The site on this bacterial cytidine deaminase, an enzyme that converts cytidine to uridine, asks a binder to do several chemical jobs at once. Greasy and aromatic side chains (F5, F7, F43, F108, F152) need to be covered. Between and around them lie charges of both signs (K2, K3, E4, D106, R115), and the strands holding residues 3–7 and 107–109 offer backbone groups that can pair with a binder's own backbone. A good partner has to bury grease without stranding charge.

The binder is a nanobody. Residues in both chains are numbered sequentially along the sequences shown, so antibody numbering schemes do not apply.

Target, cytidine deaminase: MKKEFTFSYEHHSSKEELSAAQQKAVSASEEALTKAYAPYSKFKVGAALLLEDNTIILGSNQENKAYPSGLCAERVALFSYGAQKSEHKIKTLAICGDGDLLKDGDIFSPCGGCRQAMAEYTDIQGEPFEIIIKNGDGSFMIFDGIHQLLPFIFGSK

Starting nanobody: QVQLQESGGGLVQTGGSLRLSCKASGRTSRIYAMAWSRQAPGKQREFVASITWRDGITYYSGSVKGRFTVSRDNAKETVYLQMNDLKPEDSAVYYCAAAERIPIPGGAIIRFYWGRGTQVTVSS

This is the structural model for those sequences.
Amino acid sequence: MKKEFTFSYEHHSSKEELSAAQQKAVSASEEALTKAYAPYSKFKVGAALLLEDNTIILGSNQENKAYPSGLCAERVALFSYGAQKSEHKIKTLAICGDGDLLKDGDIFSPCGGCRQAMAEYTDIQGEPFEIIIKNGDGSFMIFDGIHQLLPFIFGSK
Amino acid sequence: QVQLQESGGGLVQTGGSLRLSCKASGRTSRIYAMAWSRQAPGKQREFVASITWRDGITYYSGSVKGRFTVSRDNAKETVYLQMNDLKPEDSAVYYCAAAERIPIPGGAIIRFYWGRGTQVTVSS
């Protein structure tokens, strides 16, 4: 049986093209990135949840010598949200990465575990939340929900 | 490390068909998807179609959906683009791309490799 999908997302060249709420979330994720503990991979990730009441919950990757004991930025933020038992839904999750492996033409993609965590919190709140990913060239991709985060190929500059 | 060679371009009349091929070579073990993009003179490169390597899941831009079909032959490490009902606005250099997934803690970096392109020209 053949499966075909129409793929779409928003692409923005700079932060100024984003809405004010999106800019707030992205700036918070960049702040969170500076708080990453990544001595083993040297790859830092920052994440920010923007809630309906405009509060921010930050996450940054926290590595461990015993690799399975570490936690990614997205799950730090999401699990912190879950533990707070907030009455407000998640509007936006913004994610950015930094490290020598990320080149201008590259795209950062959350891992399977982080995508599963995003799906769980989508189910819990009963509606999708927006996902913003900063690319290696400083541009942004915006997805309307985790189910639209697909592995691909985008136009070049 | 990954090399892509497109073939099958050429001149065709409006309403005609062409089949493009793209063979991957080199370090192909981390390729998880392959795709076609195109670039007309004076325009930015745009997505056309893609296919995941393992599961064969296909994606199309709205402008080609229903007319173009992407497929793969994993044994030959080759991806194909069948282009039907061609229109003058489909004229472009068609580029093959391969997406490599590079694992990192908390995710992956997706790196693209591009072919040299093959010209498709659709005459009135």
């Amino acid at each position: 049986m053949k499966k075909e999908f129409t793929f779409s997302y928003e692409h923005h060249s700079s932060k100024e093209e984003l809405s004010a709420a999106q800019q707030k979330a992205v700036s918070a994720s960049e702040e969170a990135l500076t708080k990453a503990y990544a001595p083993y991979s040297k790859f830092k990730v920052g994440a920010a949840l923007l809630l309906e009441d405009n509060t921010i919950i930050l996450g940054s990757n926290q590595e461990n010598k015993a690799y399975p004991s570490g936690l990614c930025a997205e799950r730090v933020a999401l699990f912190s949200y879950g533990a707070q038992k907030s009455e407000h839904k998640i509007k936006t999750l913004a994610i950015c990465g930094d490290g020598d492996l990320l080149k201008d033409g590259d795209i950062f993609s959350p891992c399977g575990g982080c995508r599963q965590a995003m799906a769980e919190y989508t189910d819990i709140q009963g509606e999708p939340f927006e996902i913003i990913i900063k690319n290696g060239d400083g541009s942004f991709m915006i997805f309307d929900g985790i189910h639209q985060l697909l592995p691909f190929i985008f136009g070049s500059k | 490390q990954v090399q892509l060679q497109e073939s099958g371009g050429g001149l065709v009349q409006t309403g005609g068909s062409l089949r493009l091929s793209c063979k991957a070579s080199g370090r192909t073990s981390r390729i998880y998807a392959m795709a076609w993009s195109r670039q007309a003179p004076g325009k930015q490169r745009e997505f056309v179609a893609s296919i995941t390597w393992r599961d064969g899941i296909t994606y199309y831009s709205g402008s080609v959906k229903g007319r173009f079909t992407v497929s793969r032959d994993n044994a030959k490490e080759t991806v194909y683009l069948q282009m039907n009902d061609l229109k003058p606005e489909d004229s472009a250099v068609y580029y093959c791309a391969a997406a490599e997934r590079i694992p990192i803690p908390g995710g992956a970096i997706i790196r693209f490799y591009w072919g040299r392109g093959t010209q498709v020209t659709v005459s009135s």

In the starting model, CDR2 runs along the target's first strand, where T58 and Y60 pair backbone to backbone with F5 and Y59 lies against F5, F7 and L150. CDR3 covers the rest: I104 and I109 sit on F43, F112 on I107 and I153, and R111 forms a salt bridge with D106. The structures and the verdicts alike come from a prediction model's view of the interface; none is a laboratory result. Each design below is compared with the reference, meaning the best design so far.

## Design 1: Y59F + G107V + A108N

The Y59F + G107V + A108N variant, modelled in complex with the target, is seemingly a weaker binder, and the reference stays as it is. In CDR2, Y59 touches F5, F7 and L150; F59 keeps F5, gives up the other two and reaches P151. In CDR3, V107 gains packing against F43 and F108, and N108 adds a side-chain hydrogen bond to S109 while keeping the backbone pairing there. Meanwhile I104 trades F43 and F108 for L101. The new contacts may not repay the ones that I104 and residue 59 lose, though the three mutations cannot be separated.

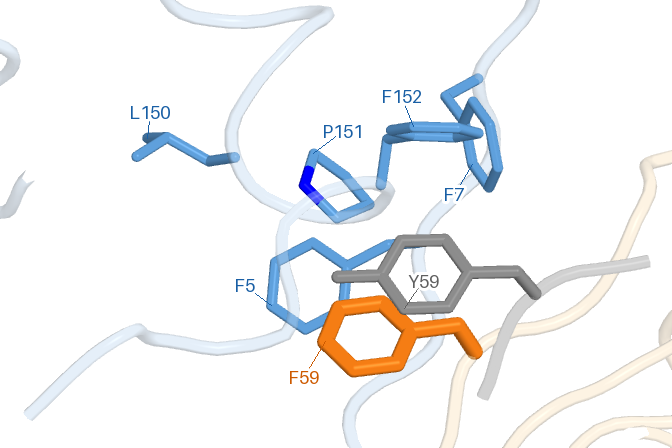
Close-up of Y59F, with the old side chain in gray, the new one in orange and target residues F5, F7, L150, P151 and F152 in blue. These views use one predicted model apiece and draw its polar contacts as dashes; some don't hold up in repeat predictions, and the text doesn't count them.

## Design 2: G56D + P103E + G106P

The thing to know about G56D + P103E + G106P is that it is predicted to strengthen the interaction with the target, so all three mutations carry forward. G106 starts with a backbone pairing to C111. P106 loses it but rests against F43, V45 and F108, a greasy patch that plausibly suits proline's nonpolar ring. D56, in CDR2, comes only loosely near K3, and E103 has no lasting contact. Elsewhere, Y32 reaches F152. The gain belongs to the set, not to any one member.

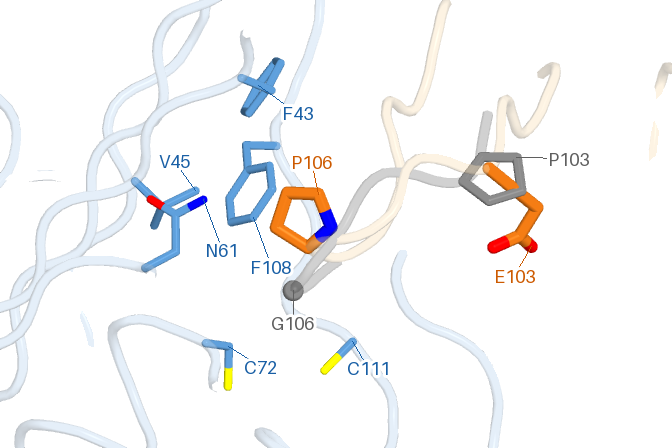
Close-up of G106P and P103E near target residues F43, V45, N61, C72, F108 and C111.

## Design 3: W53I + T58L

In terms of binding, W53I + T58L is a predicted improvement over the running best and becomes the reference. Position 53 has no lasting target contact before or after. At position 58, in the middle of CDR2, the backbone pairing with K3 and F5 is kept. The threonine side chain's hydrogen bond to the K3 backbone disappears, and leucine packs against E4 instead. The larger side chain probably covers more of the strand. F47 also gains contact with Y9, and F112 with F152.

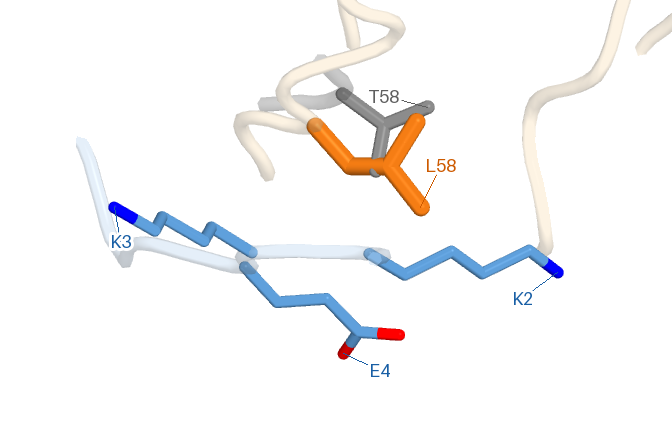
Close-up of T58L beside target residues K2, K3 and E4.

## Design 4: R101T + I110E

R101T + I110E yields a binder that, compared to the running best, is predicted to grip the target far less firmly; the reference is kept. The model finds no dependable pose, so only the lost contacts can be discussed. In CDR3, I110 pairs by backbone with I107 and lies on S109 and F152. R101 rests on G155, close to the like charge of R115. Glutamate at 110 would put a charge beside the aromatic F152, a likely penalty, but the share due to R101T is unknown.

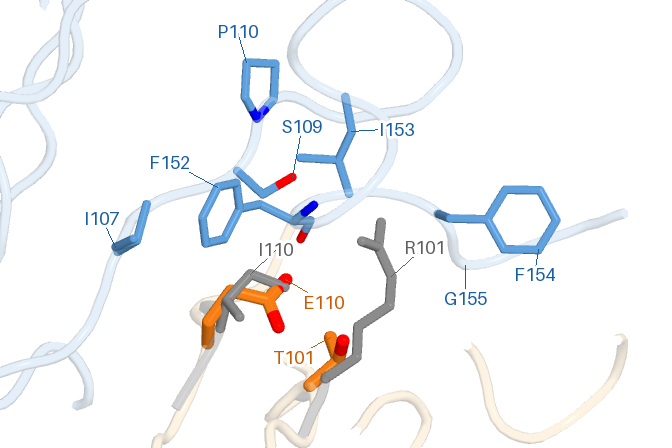
Close-up of I110E and R101T, laid onto the earlier design's pose, near target residues I107, S109, P110, F152, I153, F154 and G155.

## Design 5: I57N + A99V

With the running best as the baseline, I57N + A99V is predicted to raise affinity for the target, and both mutations are carried forward. I57, in CDR2, lies against F5. N57 keeps that contact and its side chain adds a hydrogen bond to the K3 backbone, which isoleucine, being nonpolar, cannot make. In CDR3, A99 touches nothing lasting, whereas the larger V99 reaches F152. Either change could plausibly help; the pair does not say which does.

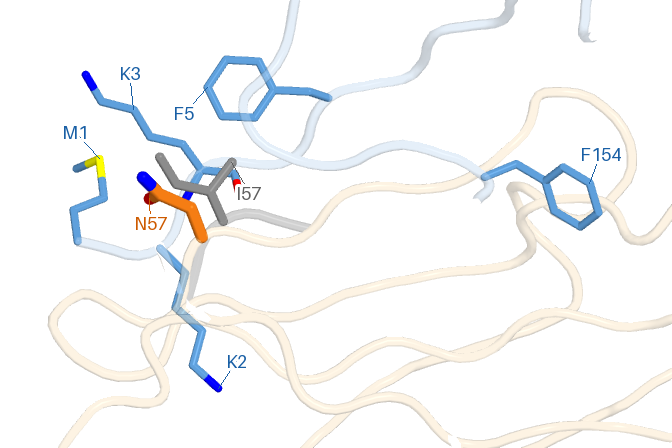
Close-up of I57N near target residues M1, K2, K3, F5 and F154.

## Design 6: I104V + R111V

The I104V + R111V variant, modelled in complex with the target, is seemingly a much weaker binder, and the reference stands. Both positions are in CDR3. I104 fills space against F43 and F108, and valine is smaller. R111 forms the salt bridge with D106 and a side-chain hydrogen bond to the L101 backbone. Valine has neither charge nor polar group to replace these, which is the likelier source of trouble. No reliable pose emerges to test that reading.

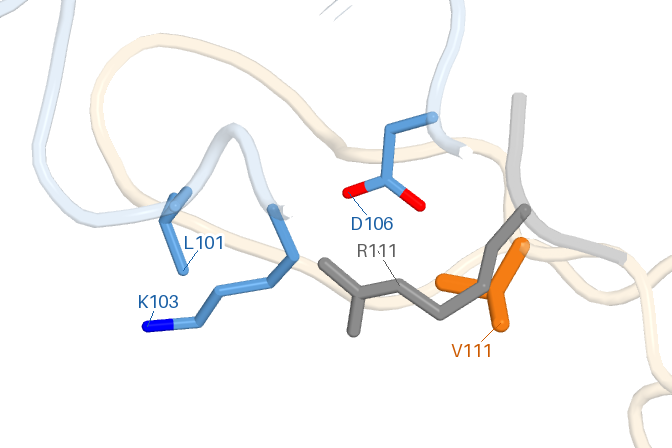
Close-up of R111V, laid onto the earlier design's pose, near target residues L101, K103 and D106.

## Design 7: R101N + I109L

The thing to know about R101N + I109L is that it is predicted to weaken the interaction with the target; neither mutation is kept. R101 sits near the like-charged R115, and N101 removes that clash of charge but only grazes F154 and G155. L109 holds on to F43, L101 and L102, exchanging D106 for F108. R111 also gains contact with K103. These contacts do not explain the loss.

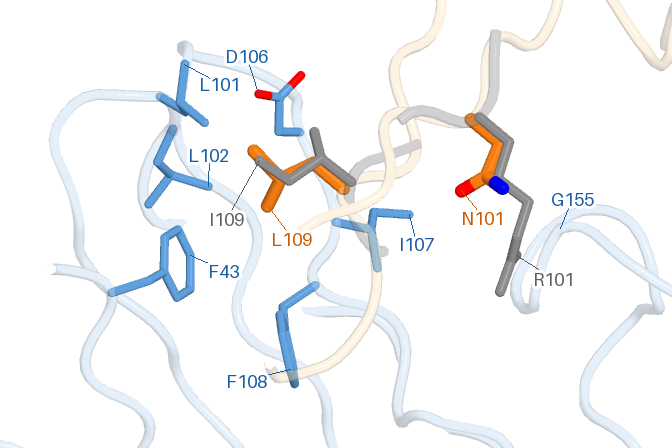
Close-up of I109L and R101N near target residues F43, L101, L102, D106, I107, F108 and G155.

## Design 8: L58T + F112P

In terms of binding, L58T + F112P is a predicted step backward from the running best, which remains the reference. T58 restores the starting residue: the backbone pairing with K3 and F5 survives, but the packing on E4 goes. F112, near the end of CDR3, covers I107 and F152, while P112 only brushes G105. The smaller side chains probably leave more of the surface uncovered, despite new contacts from Y32 to F152 and N57 to K3.

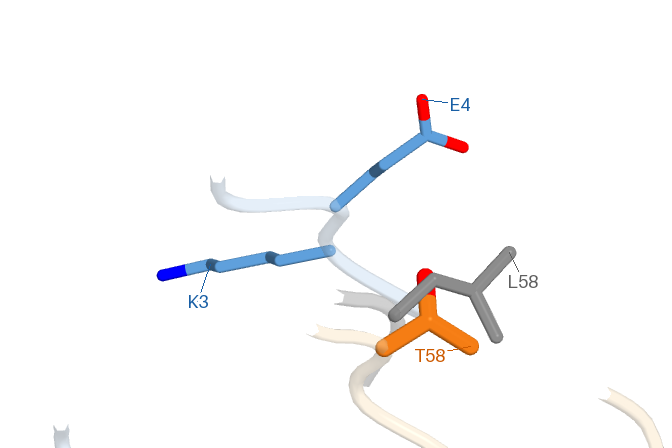
Close-up of L58T beside target residues K3 and E4.

## Design 9: D56A + N57F + R111G

D56A + N57F + R111G yields a binder that, compared to the running best, is predicted to grip the target far less firmly, and the reference is unchanged. D56 lies against K2, N57 hydrogen-bonds to the K3 backbone and touches F5, and R111 bridges to D106. The replacements remove every one of those polar or charged side chains, a likely cost at a site with exposed charge. The model gives no trustworthy pose, and blame cannot be divided.

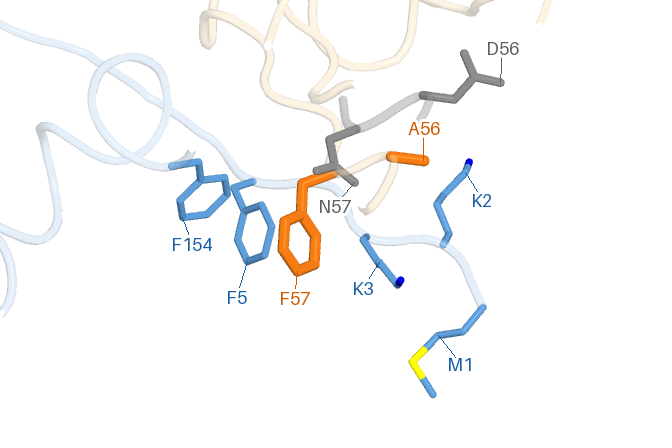
Close-up of N57F and D56A near target residues M1, K2, K3, F5 and F154.

## Design 10: S29F + I104F

With the running best as the baseline, S29F + I104F is predicted to raise affinity for the target and becomes the reference. F29, in CDR1, has no lasting target contact, as S29 had none. In CDR3, F104 keeps F43 and F108 and adds L101; a larger aromatic side chain plausibly suits this greasy, partly aromatic patch. In CDR2, D55 now forms a salt bridge with K2, and D56 pairs by backbone with K3. Some smaller contacts go, including P106 with V45.

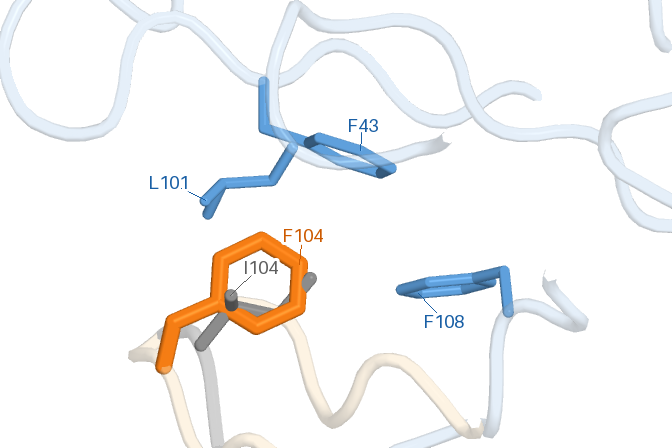
Close-up of I104F against target residues F43, L101 and F108.

## Design 11: D56Q + Y59L + I110V

The D56Q + Y59L + I110V variant, modelled in complex with the target, is seemingly a weaker binder, so the reference holds. Q56 keeps the backbone pairing with K3 but not the negative charge. L59 stays on F5 and exchanges L150 and P151 for F7 and I153. V110 keeps its backbone pairing with I107 while moving from S109 to F154. K65 loses its packing on T6. With so many contacts exchanged rather than lost, the cause remains unclear.

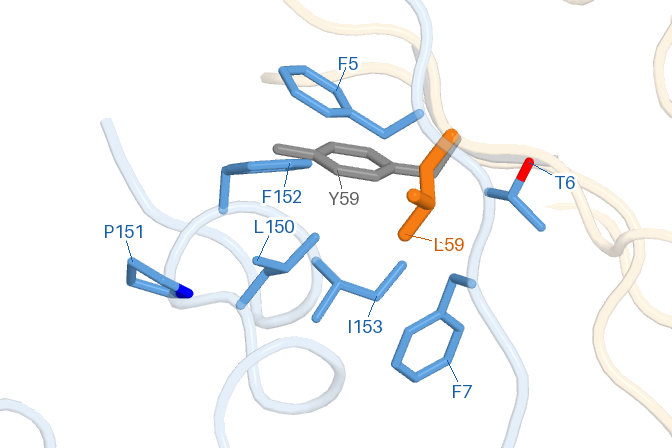
Close-up of Y59L near target residues F5, T6, F7, L150, P151, F152 and I153.

## Design 12: Y59W + R111E

The thing to know about Y59W + R111E is that it is predicted to weaken the interaction with the target severely; the reference is retained. Y59 lies on F5, L150 and P151, and tryptophan is bulkier. R111 pairs with the negative D106, so glutamate turns an attraction into a repulsion, the more probable cause. No pose is predicted with confidence, leaving the effect of Y59W unresolved.

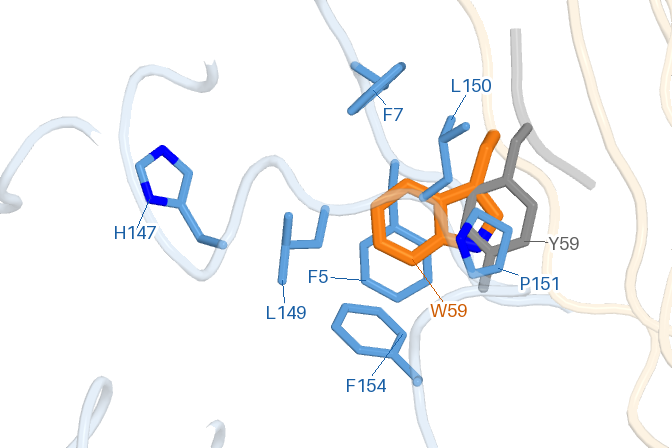
Close-up of Y59W near target residues F5, F7, H147, L149, L150, P151 and F154.

## Design 13: V99Y + G107F + I110Y

In terms of binding, V99Y + G107F + I110Y is, by prediction, a long step backward from the running best, and the reference stays. All three mutations put large aromatics into CDR3. V99 has no lasting contact in this reference, G107 passes lightly by F108, S109, P110 and C111, and I110 pairs by backbone with I107 and lies on S109. The added bulk may not fit, but the model offers no firm pose to show where.

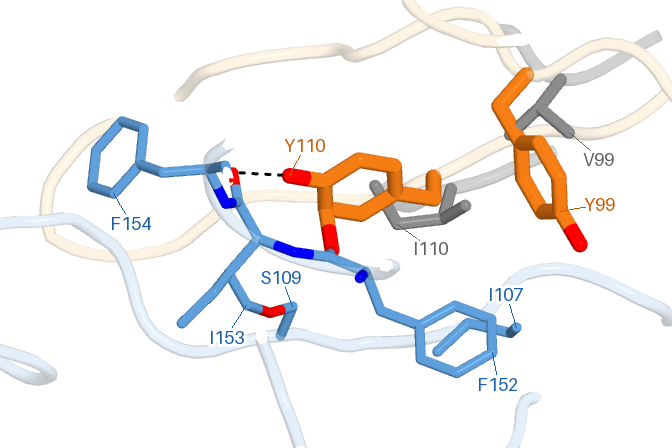
Close-up of I110Y and V99Y near target residues I107, S109, F152, I153 and F154.

## Design 14: A33V + D55Q

A33V + D55Q yields a binder that, compared to the running best, is predicted to grip the target far less firmly; the reference remains. V33, like A33, has no lasting contact. D55 forms the salt bridge with K2, while the uncharged Q55 cannot and only skims S156 and K157. Q44 also loses its hydrogen bonds to H11 and S13. Y32 gains a side-chain hydrogen bond to the I153 backbone, evidently without making up the difference. Loss of the salt bridge is a reasonable inference, not an isolated effect.

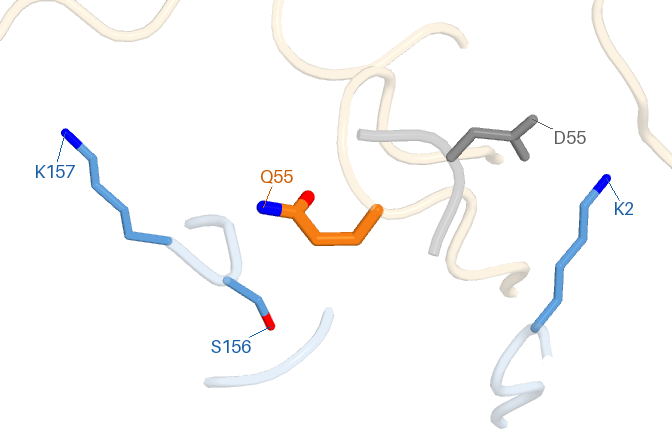
Close-up of D55Q near target residues K2, S156 and K157.

## Design 15: D55W + Y59L

With the running best as the baseline, D55W + Y59L is predicted to lower affinity for the target, and neither mutation is adopted. W55 merely grazes K2, where D55 forms a salt bridge; tryptophan carries no charge to replace it. L59 keeps F5 but moves from L150 and P151 to T6 and F7. F47 loses Y9, and K65 loses its packing on T6. The missing charge pair probably matters, though Y59L may contribute.

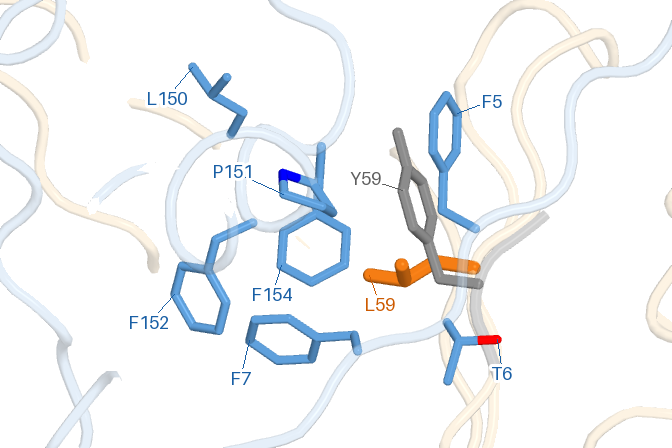
Close-up of Y59L near target residues F5, T6, F7, L150, P151, F152 and F154.

## The final design

The reference left standing is the design from S29F + I104F, which also carries W53I, G56D, I57N, T58L, A99V, P103E and G106P. It is predicted to bind far better than the starting nanobody.

Final nanobody: QVQLQESGGGLVQTGGSLRLSCKASGRTFRIYAMAWSRQAPGKQREFVASITIRDDNLYYSGSVKGRFTVSRDNAKETVYLQMNDLKPEDSAVYYCAAVERIEFPPGAIIRFYWGRGTQVTVSS

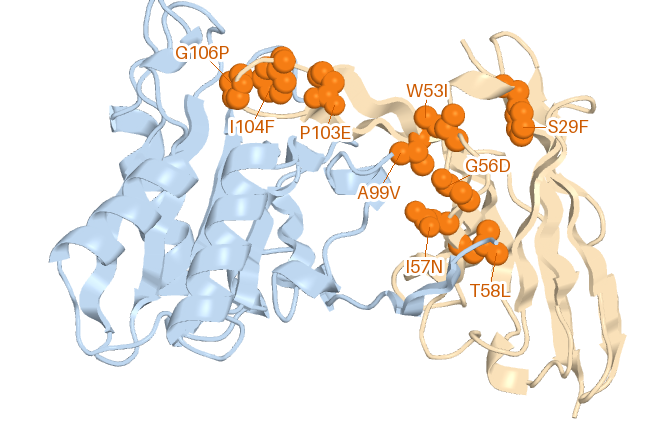
The whole final complex, with the target in pale blue, the nanobody in pale orange and the side chains that differ from the start as orange spheres.

## What this target wants from a binder

The predictions favor a binder that pairs its CDR2 backbone with the strand at K3–F5 and uses CDR3 to cover the patch around F43, L101 and F108. At 104, a large aromatic is favored: phenylalanine arrives with a gain, and the smaller valine with a large loss, each in company. Proline at 106 and leucine at 58 also belong to improved designs, and the return to threonine at 58 belongs to a weaker one.

Charge needs matching. R111 faces D106, and valine, glycine and glutamate there all accompany large predicted losses. An acidic residue at 55 suits K2; glutamine and tryptophan both come with losses. Aspartate at 56 is favored over alanine or glutamine, and asparagine at 57 over phenylalanine, with the same caution about combined mutations.

Y59 and I110 are best left alone. Phenylalanine, leucine and tryptophan at 59 all fare worse, as do glutamate, valine and tyrosine at 110. What to avoid, then, is charge placed against grease, neutral or reversed residues opposite D106 and K2, and several bulky aromatics crowded into CDR3. Because every design combines mutations, these are leanings for single positions, not proven effects.